Nanobody variants against a nitrile hydratase beta subunit domain-containing protein

The target is a nitrile hydratase beta subunit domain-containing protein from Actinomycetes, possibly a single domain of it.

Target sequence: MGDFRAGERVRVRAGDPAGHTRVPRYVRGQVGRIVESQGRWALADEVAAGVAEPRVEAVYTVAFAARDLWGEGDHEVTVDLWESYIERARRAEA

Starting nanobody, numbered sequentially along the chain: QLQLVESGGGLVQAGGSMRLSCAASGSKKKDIMGWHRQAPGKQRELVAAIAEKGGFLDDSVKGRFTISRDNTKNTVYLQMNSLKVEDTAVYYCARFKDFESLRVYWGQGTQVTVSS

In silico complex, binder last:
């Protein structure tokens, strides 16, 4: 789906993609910034279920401002997310 | 702080075999462990992954490589048979904590060189 580049703003989907549910709740729906790719990974739930050909997706480190998540703090929080959990943010988001 | 220590790399002739090991202190059964490789001038690519139940092998290595896990030693193995020159790469062990924090941790890499 997406070929995200460092610096791009992305929004974490509020709901889970079909067959997966590994997004920490505190980042759901939040806008973050792509930091880097962590390579391609087979989807964890499909590997664990023994699916013959599990989907393989890029995983990205996404940074979020603590102020955006909890209303305070000057630091960033990072989470590594499969690409199907994120989408490009609209220009006005954030 | 998580520690991933790869071992077992080196030089081998085409058609030979090699076993890579990855000691992953602090790993849990529910983590996904995997091997990626990076040949010179190429992108790092997924080779194999293993979960608590089940595993994945890239099509380029099916029938030749096997991934396995010893949870009592917190160690993951990549058995590589029928090696080809194109398998030459730095092999990285990786751990994806897809429980609670969702982080990928990488080992330092071990060189595998397959000579013709």
């Amino acid at each position: 789906m997406g070929d995200f580049r460092a610096g791009e703003r992305v929004r974490v989907r509020a709901g889970d993609p079909a067959g997966h549910t590994r997004v920490p709740r505190y980042v759901r729906g939040q806008v973050g910034r792509i930091v880097e790719s962590q390579g391609r990974w087979a989807l964890a739930d499909e590997v664990a279920a023994g699916v013959a050909e599990p989907r393989v997706e890029a995983v990205y480190t996404v940074a979020f401002a603590a102020r955006d998540l909890w209303g305070e703090g000057d630091h960033e929080v990072t989470v590594d997310l499969w690409e199907s959990y994120i989408e490009r943010a609209r220009r006005a988001e954030a | 702080q998580l520690q991933l220590v790869e071992s077992g790399g080196g030089l081998v002739q085409a058609g030979g075999s090699m076993r890579l090991s990855c000691a992953a202190s602090g790993s849990k059964k529910k983590d996904i462990m995997g091997w990626h490789r990076q040949a010179p001038g190429k992108q790092r690519e997924l080779v194999a992954a293993i979960a608590e139940k089940g595993g994945f092998l890239d099509d380029s290595v099916k029938g030749r490589f096997t991934i396995s896990r010893d949870n009592t030693k917190n160690t993951v193995y990549l058995q590589m048979n029928s090696l080809k020159v194109e398998d030459t790469a730095v092999y990285y062990c990786a751990r994806f904590k897809d429980f609670e924090s969702l982080r990928v941790y990488w080992g330092q890499g071990t060189q595998v060189t397959v000579s013709s």

All structures and outcomes here are computer predictions, and none has been checked by experiment.

1. The first round combines G34I in the nanobody's CDR1 with R103K in CDR3, and predicted affinity decreases sharply. In the starting design, G34 grazes target W41, while R103 lightly touches target T78 and D80. The variant cannot be placed reliably on the target, so there are no new contacts to compare. A branched side chain in place of glycine could crowd the tryptophan, but this round cannot separate the two changes. The starting design remains the baseline.

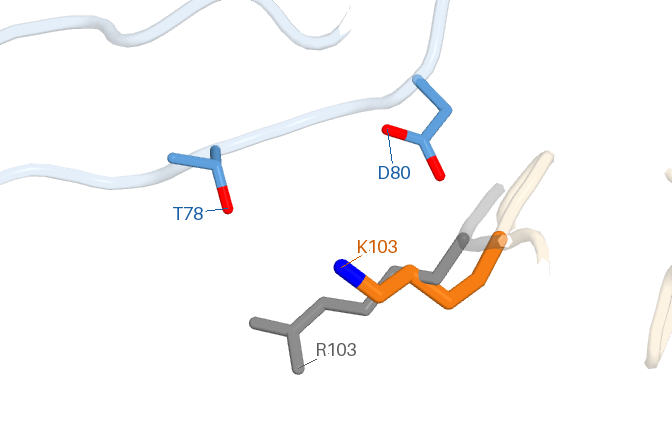
R103K near target T78 and D80, with the old side chain in gray, the new one in orange and target residues in blue. Each close-up shows one of several predicted models, with close polar atoms joined by dashes; only those that persist from model to model count as bonds in the text.

2. I32L, in CDR1, comes out ahead in the prediction. Isoleucine rests against target W41 and A44; leucine keeps both contacts and also reaches V47, which shares a helical stretch of the target with A44. The two side chains are the same size, but leucine branches farther from the backbone, which probably lets it cover more of this nonpolar patch. L32 joins the baseline.

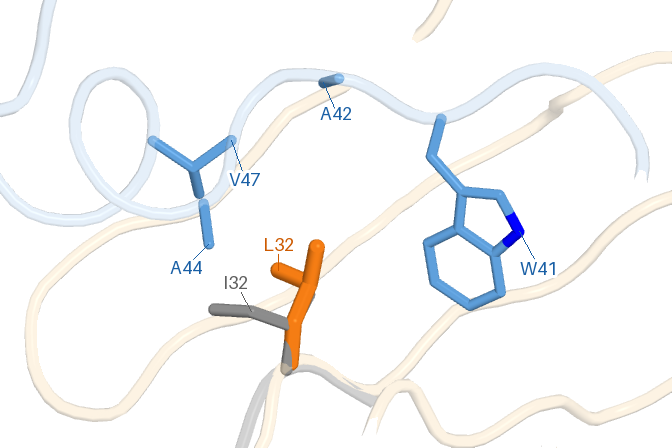
I32L with target W41, A42, A44 and V47.

3. With V104Y in CDR3, predicted affinity decreases steeply. The valine sits against target Q38, W41 and D80, and its backbone forms a hydrogen bond to D80. The tyrosine variant has no dependable modelled position. A likely reading is that a large phenol ring does not fit where the nanobody's backbone runs so close to the target's strands. The baseline keeps valine.

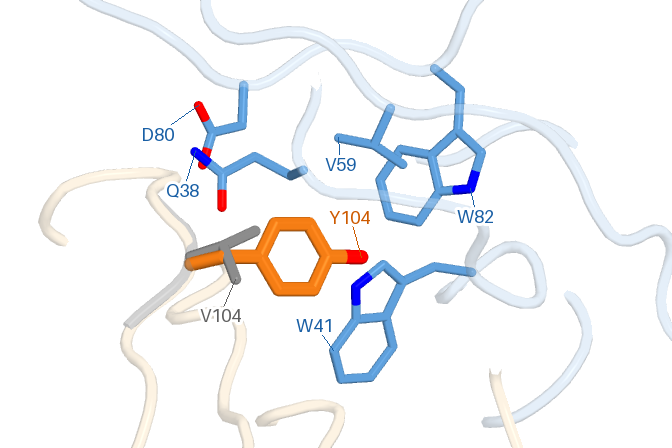
V104Y among target Q38, W41, V59, D80 and W82.

4. Two CDR3 changes, F96K and D98S, are made together, and predicted affinity increases. F96 lies against target W41, V59, D80 and W82. Lysine, with its long hydrocarbon stem and polar tip, still touches W41, V59 and W82 and now hydrogen bonds to the backbone of D80. The nanobody's D98, which forms a salt bridge with target R22 in the starting design, only brushes it in the current baseline, and S98 has no consistent partner.

The rest of the loop adjusts too: the backbone-to-backbone hydrogen bond with target D80 passes from nanobody L102 to S101, and V104 stops leaning on D80. The gain could come from either change or from this rearrangement, and both changes are carried forward.

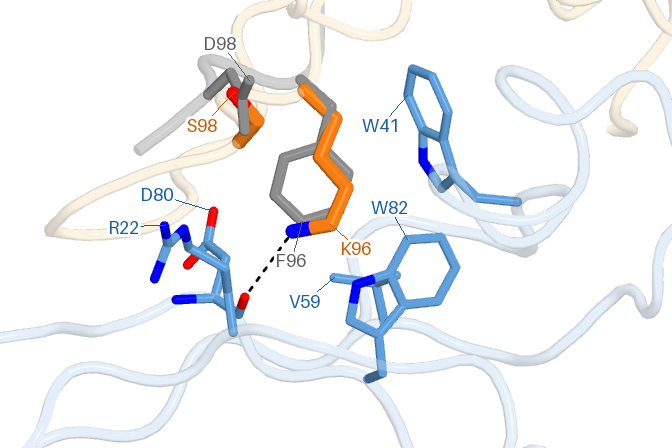
F96K and D98S with target R22, W41, V59, D80 and W82.

5. F56Y, in CDR2, leaves predicted affinity about the same. Either ring lies against target A42, P54 and V56. These nonpolar side chains appear to be served equally well by both, with nothing evident gained from the added hydroxyl. F56 stays.

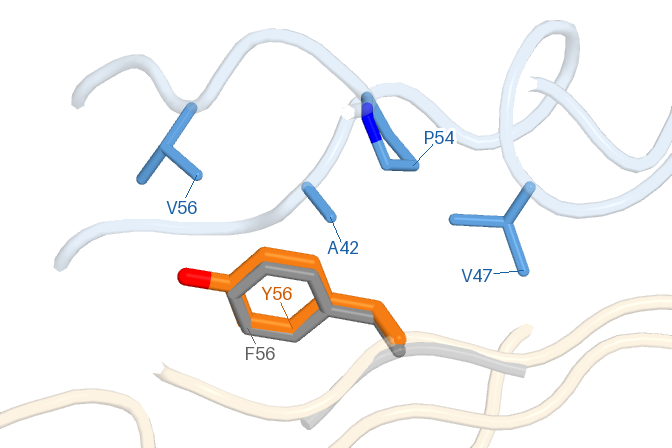
F56Y beside target A42, V47, P54 and V56.

6. Changing CDR3 again with S98L puts the design ahead in the prediction. Where serine makes no lasting contact, leucine settles against target R22, A44 and W82, and its backbone hydrogen bonds to R22. An alanine methyl, a tryptophan ring and the stem of an arginine all offer surface that a nonpolar side chain can cover. That burial, together with the new bond, plausibly explains the gain. L98 becomes part of the baseline.

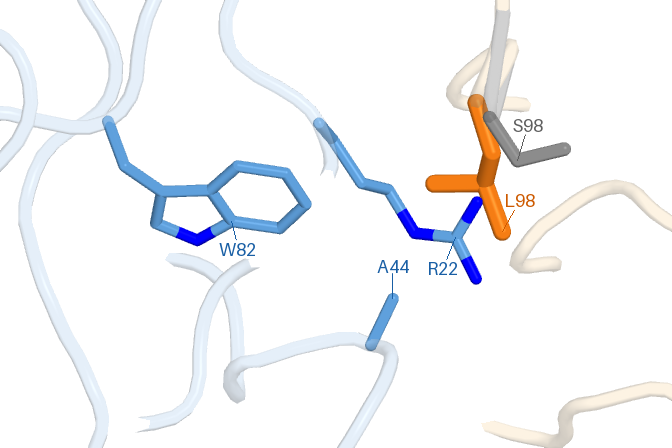
S98L with target R22, A44 and W82.

7. The CDR3 change E100M finishes about level with the baseline in the prediction. Glutamate and methionine alike only skim target P24, Y26 and V79. Those residues could suit a hydrophobic partner, but position 100 seems too peripheral for its charge or greasiness to matter much. E100 is retained.

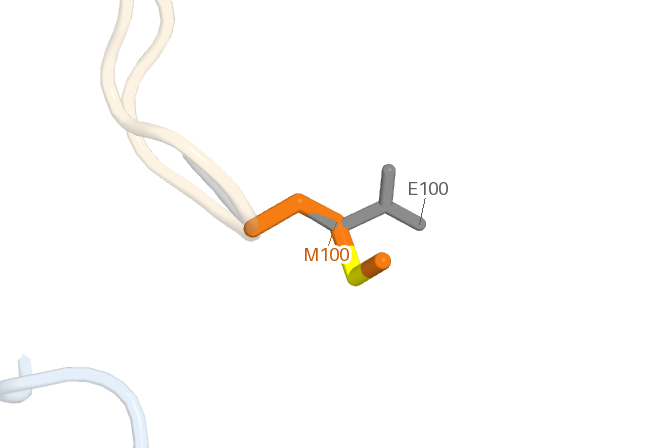
E100M, with no target residue near enough to be drawn.

8. F56V in CDR2 is paired with V104N in CDR3, and the variant comes out far behind in the prediction. In the baseline, F56 covers target A42, P54 and V56, while V104 meets target Q38 and W41 and bonds to D80 through its backbone. No trustworthy complex emerges for the variant. One change shrinks an aromatic contact and the other puts a polar amide beside a tryptophan, so either or both could be responsible. Neither is kept.

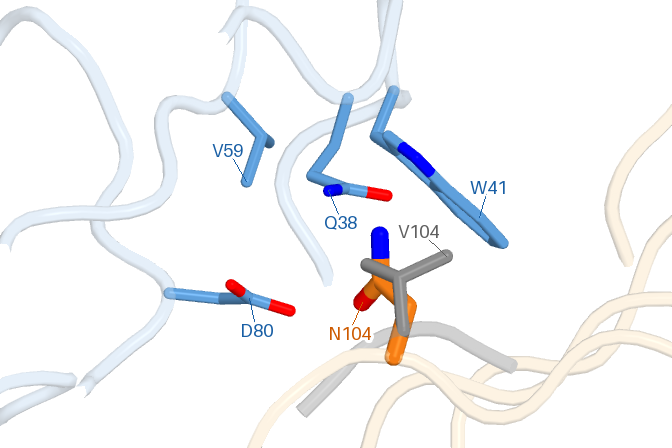
V104N with target Q38, W41, V59 and D80.

9. Predicted affinity is essentially unchanged by R103H in CDR3. Arginine hydrogen bonds to target T78. Histidine does so too, adds a bond to the T78 backbone and rests against target D80. The extra contacts bring no advantage, perhaps because polar groups must give up bonds to water in order to form them. The baseline keeps R103.

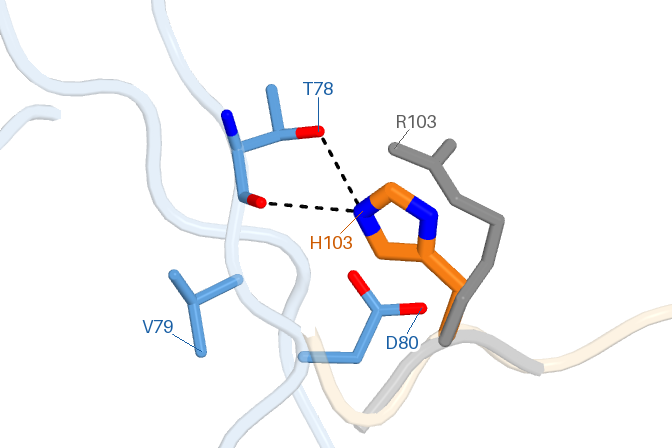
R103H next to target T78, V79 and D80.

10. V104Y returns, now on the baseline carrying K96 and L98, and again predicted affinity decreases greatly. Valine here contacts target Q38 and W41 and keeps its backbone bond to D80, whereas the tyrosine variant finds no convincing placement. The intervening CDR3 changes have apparently made no room for a ring, and V104 stays.

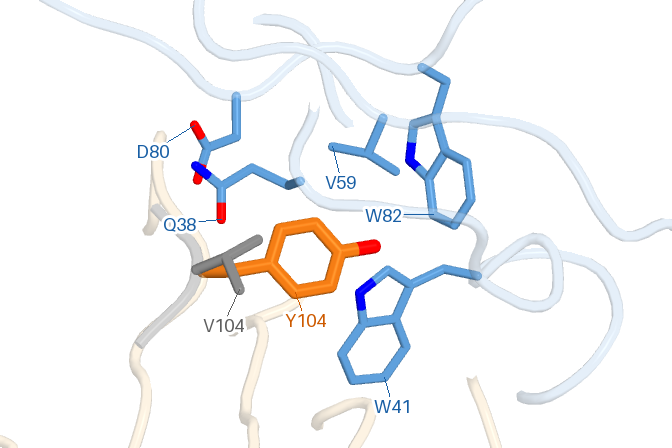
V104Y shown with target Q38, W41, V59, D80 and W82.

11. G55A, in CDR2, makes no appreciable difference to the prediction. Glycine has only a glancing contact with target V47, and so does alanine. The methyl group seems to be tolerated without burying anything useful, and it is not carried forward.

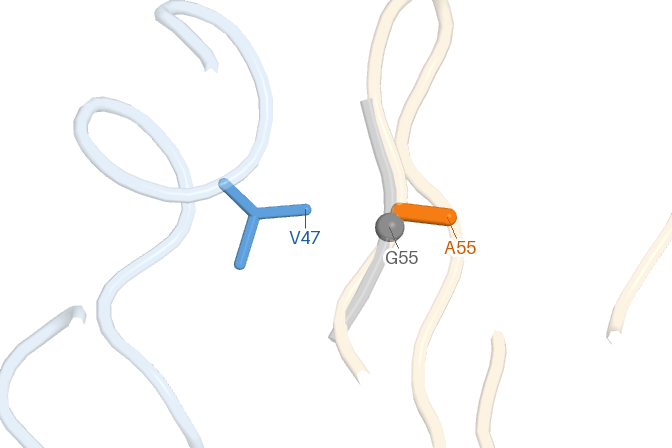
G55A near target V47.

12. Trimming the CDR3 valine with V104A leaves the design far behind in the prediction. Valine's contacts with target Q38 and W41 and its backbone bond to D80 give way to a complex too uncertain to interpret. Crowding cannot readily explain this, since alanine is smaller. Taken with the tyrosine and asparagine variants, it suggests a snug site that needs filling by a nonpolar side chain of about valine's size. Valine's preference for an extended backbone may also help. The change is dropped.

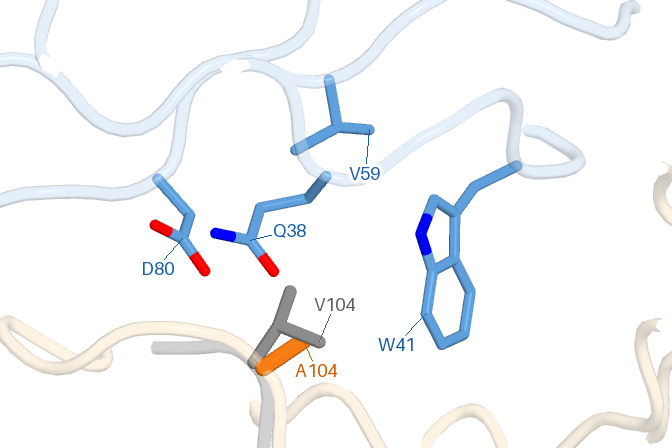
V104A with target Q38, W41, V59 and D80.

13. R103K, this time alone, holds predicted affinity roughly steady. Lysine gives up arginine's hydrogen bond to target T78 and merely brushes D80, so that bond appears to contribute little. This also points to G34I as the likelier cause of the loss in round 1, although the baseline has changed since then. R103 remains.

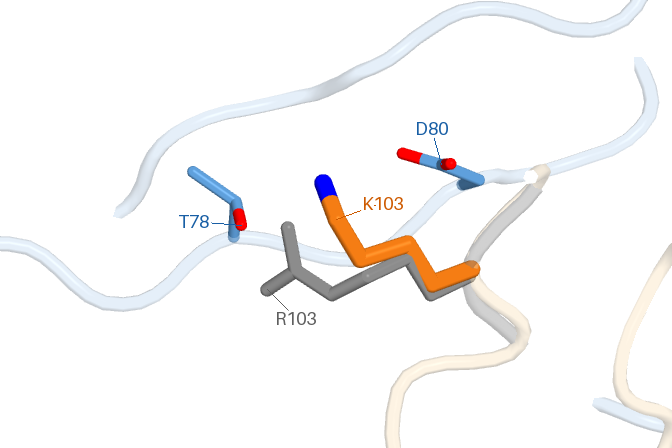
R103K beside target T78 and D80.

14. S101M, in CDR3, brings a large decrease in predicted affinity. Serine pairs backbone to backbone with target D80, while methionine has no stable contact with the target. The D80 bond moves back to nanobody L102, and over in CDR2, F56 loses touch with target V56. Although the lost bond belongs to the backbone, a small side chain may be what allows the loop to adopt the shape that makes it. S101 is kept.

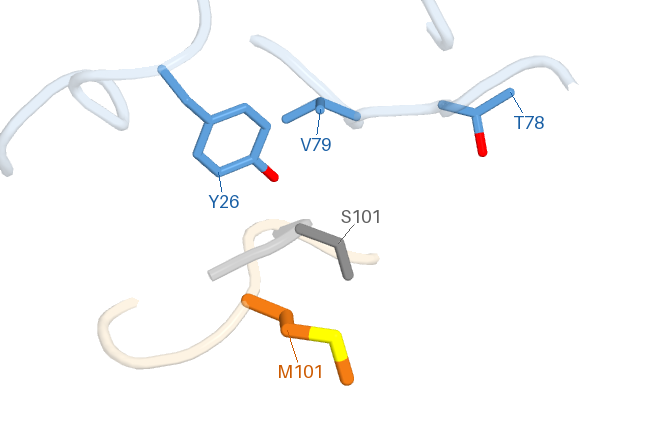
S101M with target Y26, T78 and V79.

15. Shortening the CDR1 leucine with L32V puts the variant far behind in the prediction. Valine still meets target W41 and A44 but no longer reaches V47. Elsewhere, nanobody S101 loses its backbone bond with target D80, and framework W106 no longer rests against target Q38. Both valine and isoleucine branch next to the backbone and miss V47, which supports the idea that leucine's reach matters here. The baseline retains L32.

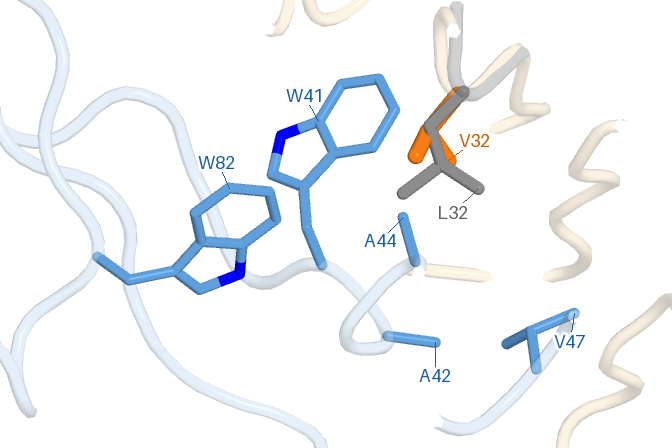
L32V among target W41, A42, A44, V47 and W82.

16. Predicted affinity decreases sharply with G34F in CDR1. Glycine is only just in contact with target W41, and the phenylalanine variant cannot be positioned with any certainty. Both variants with a bulky residue here fare badly, so the glycine's value probably lies in the space it leaves for the target's tryptophan. G34 stays.

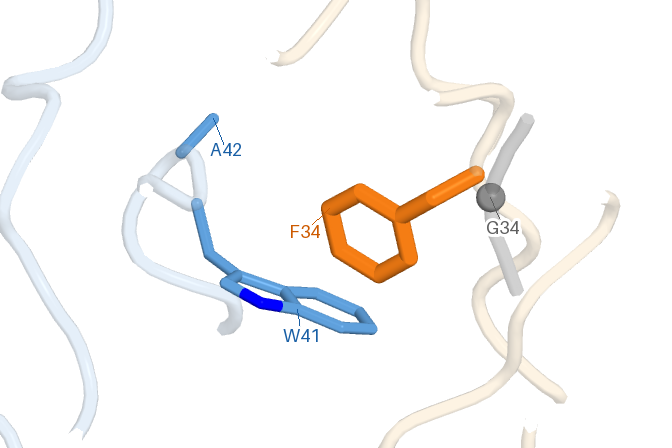
G34F next to target W41 and A42.

17. K96W, in CDR3, comes out far behind in the prediction. Tryptophan touches target W41, V59, D80 and W82, as phenylalanine does in the starting design, but lacks lysine's hydrogen bond to the D80 backbone. Nanobody L98 gains a contact with target T21, and the backbone pairing with D80 reverts from S101 to L102. Both aromatic residues at position 96 thus go with the L102 pairing, suggesting that a slender side chain with a donor at its tip supports a more favorable loop arrangement. K96 is retained.

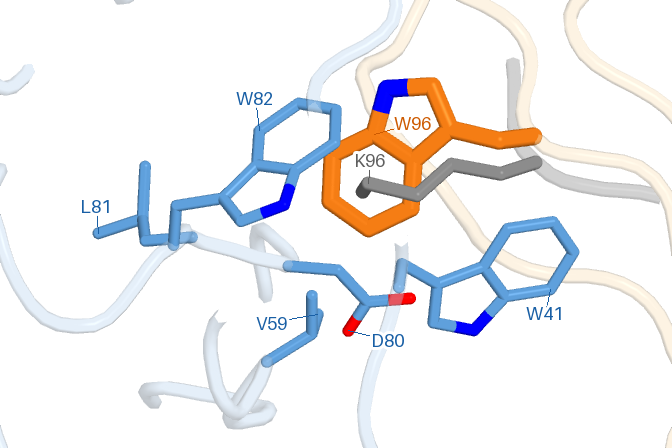
K96W with target W41, V59, D80, L81 and W82.

The best design of the series is the baseline set in round 6. It differs from the start by I32L, F96K and D98L, its predicted affinity is far higher, and its interface is modelled with confidence.

Final nanobody: QLQLVESGGGLVQAGGSMRLSCAASGSKKKDLMGWHRQAPGKQRELVAAIAEKGGFLDDSVKGRFTISRDNTKNTVYLQMNSLKVEDTAVYYCARKKLFESLRVYWGQGTQVTVSS

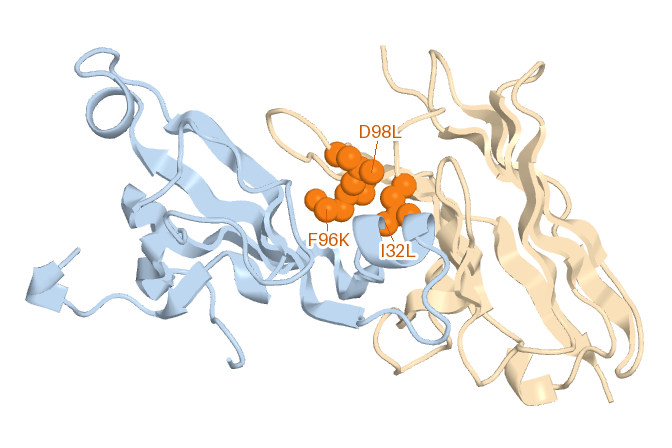
The whole final complex, with the target in pale blue, the nanobody in pale orange and the side chains that differ from the start as orange spheres.

The predictions favor a binder that surrounds target W41 without crowding it. Nanobody L32, A94, K96 and V104 all contact that ring, along with framework H36 and L46, while G34 appears to leave it room. Among the residues tried, leucine suits position 32, where it also reaches target V47, and position 98, where it covers target R22, A44 and W82. Position 104 favors valine, and position 56 accepts phenylalanine or tyrosine against target A42, P54 and V56.

They also favor a CDR3 fastened to target D80 by hydrogen bonds from K96 and the backbones of S101 and V104. Nanobody positions 55, 100 and 103 tolerate the changes tried but gain nothing from them. To preserve predicted affinity, avoid bulk at 34, a shorter side chain at 32, tryptophan at 96, methionine at 101, and anything much larger or smaller than valine at 104.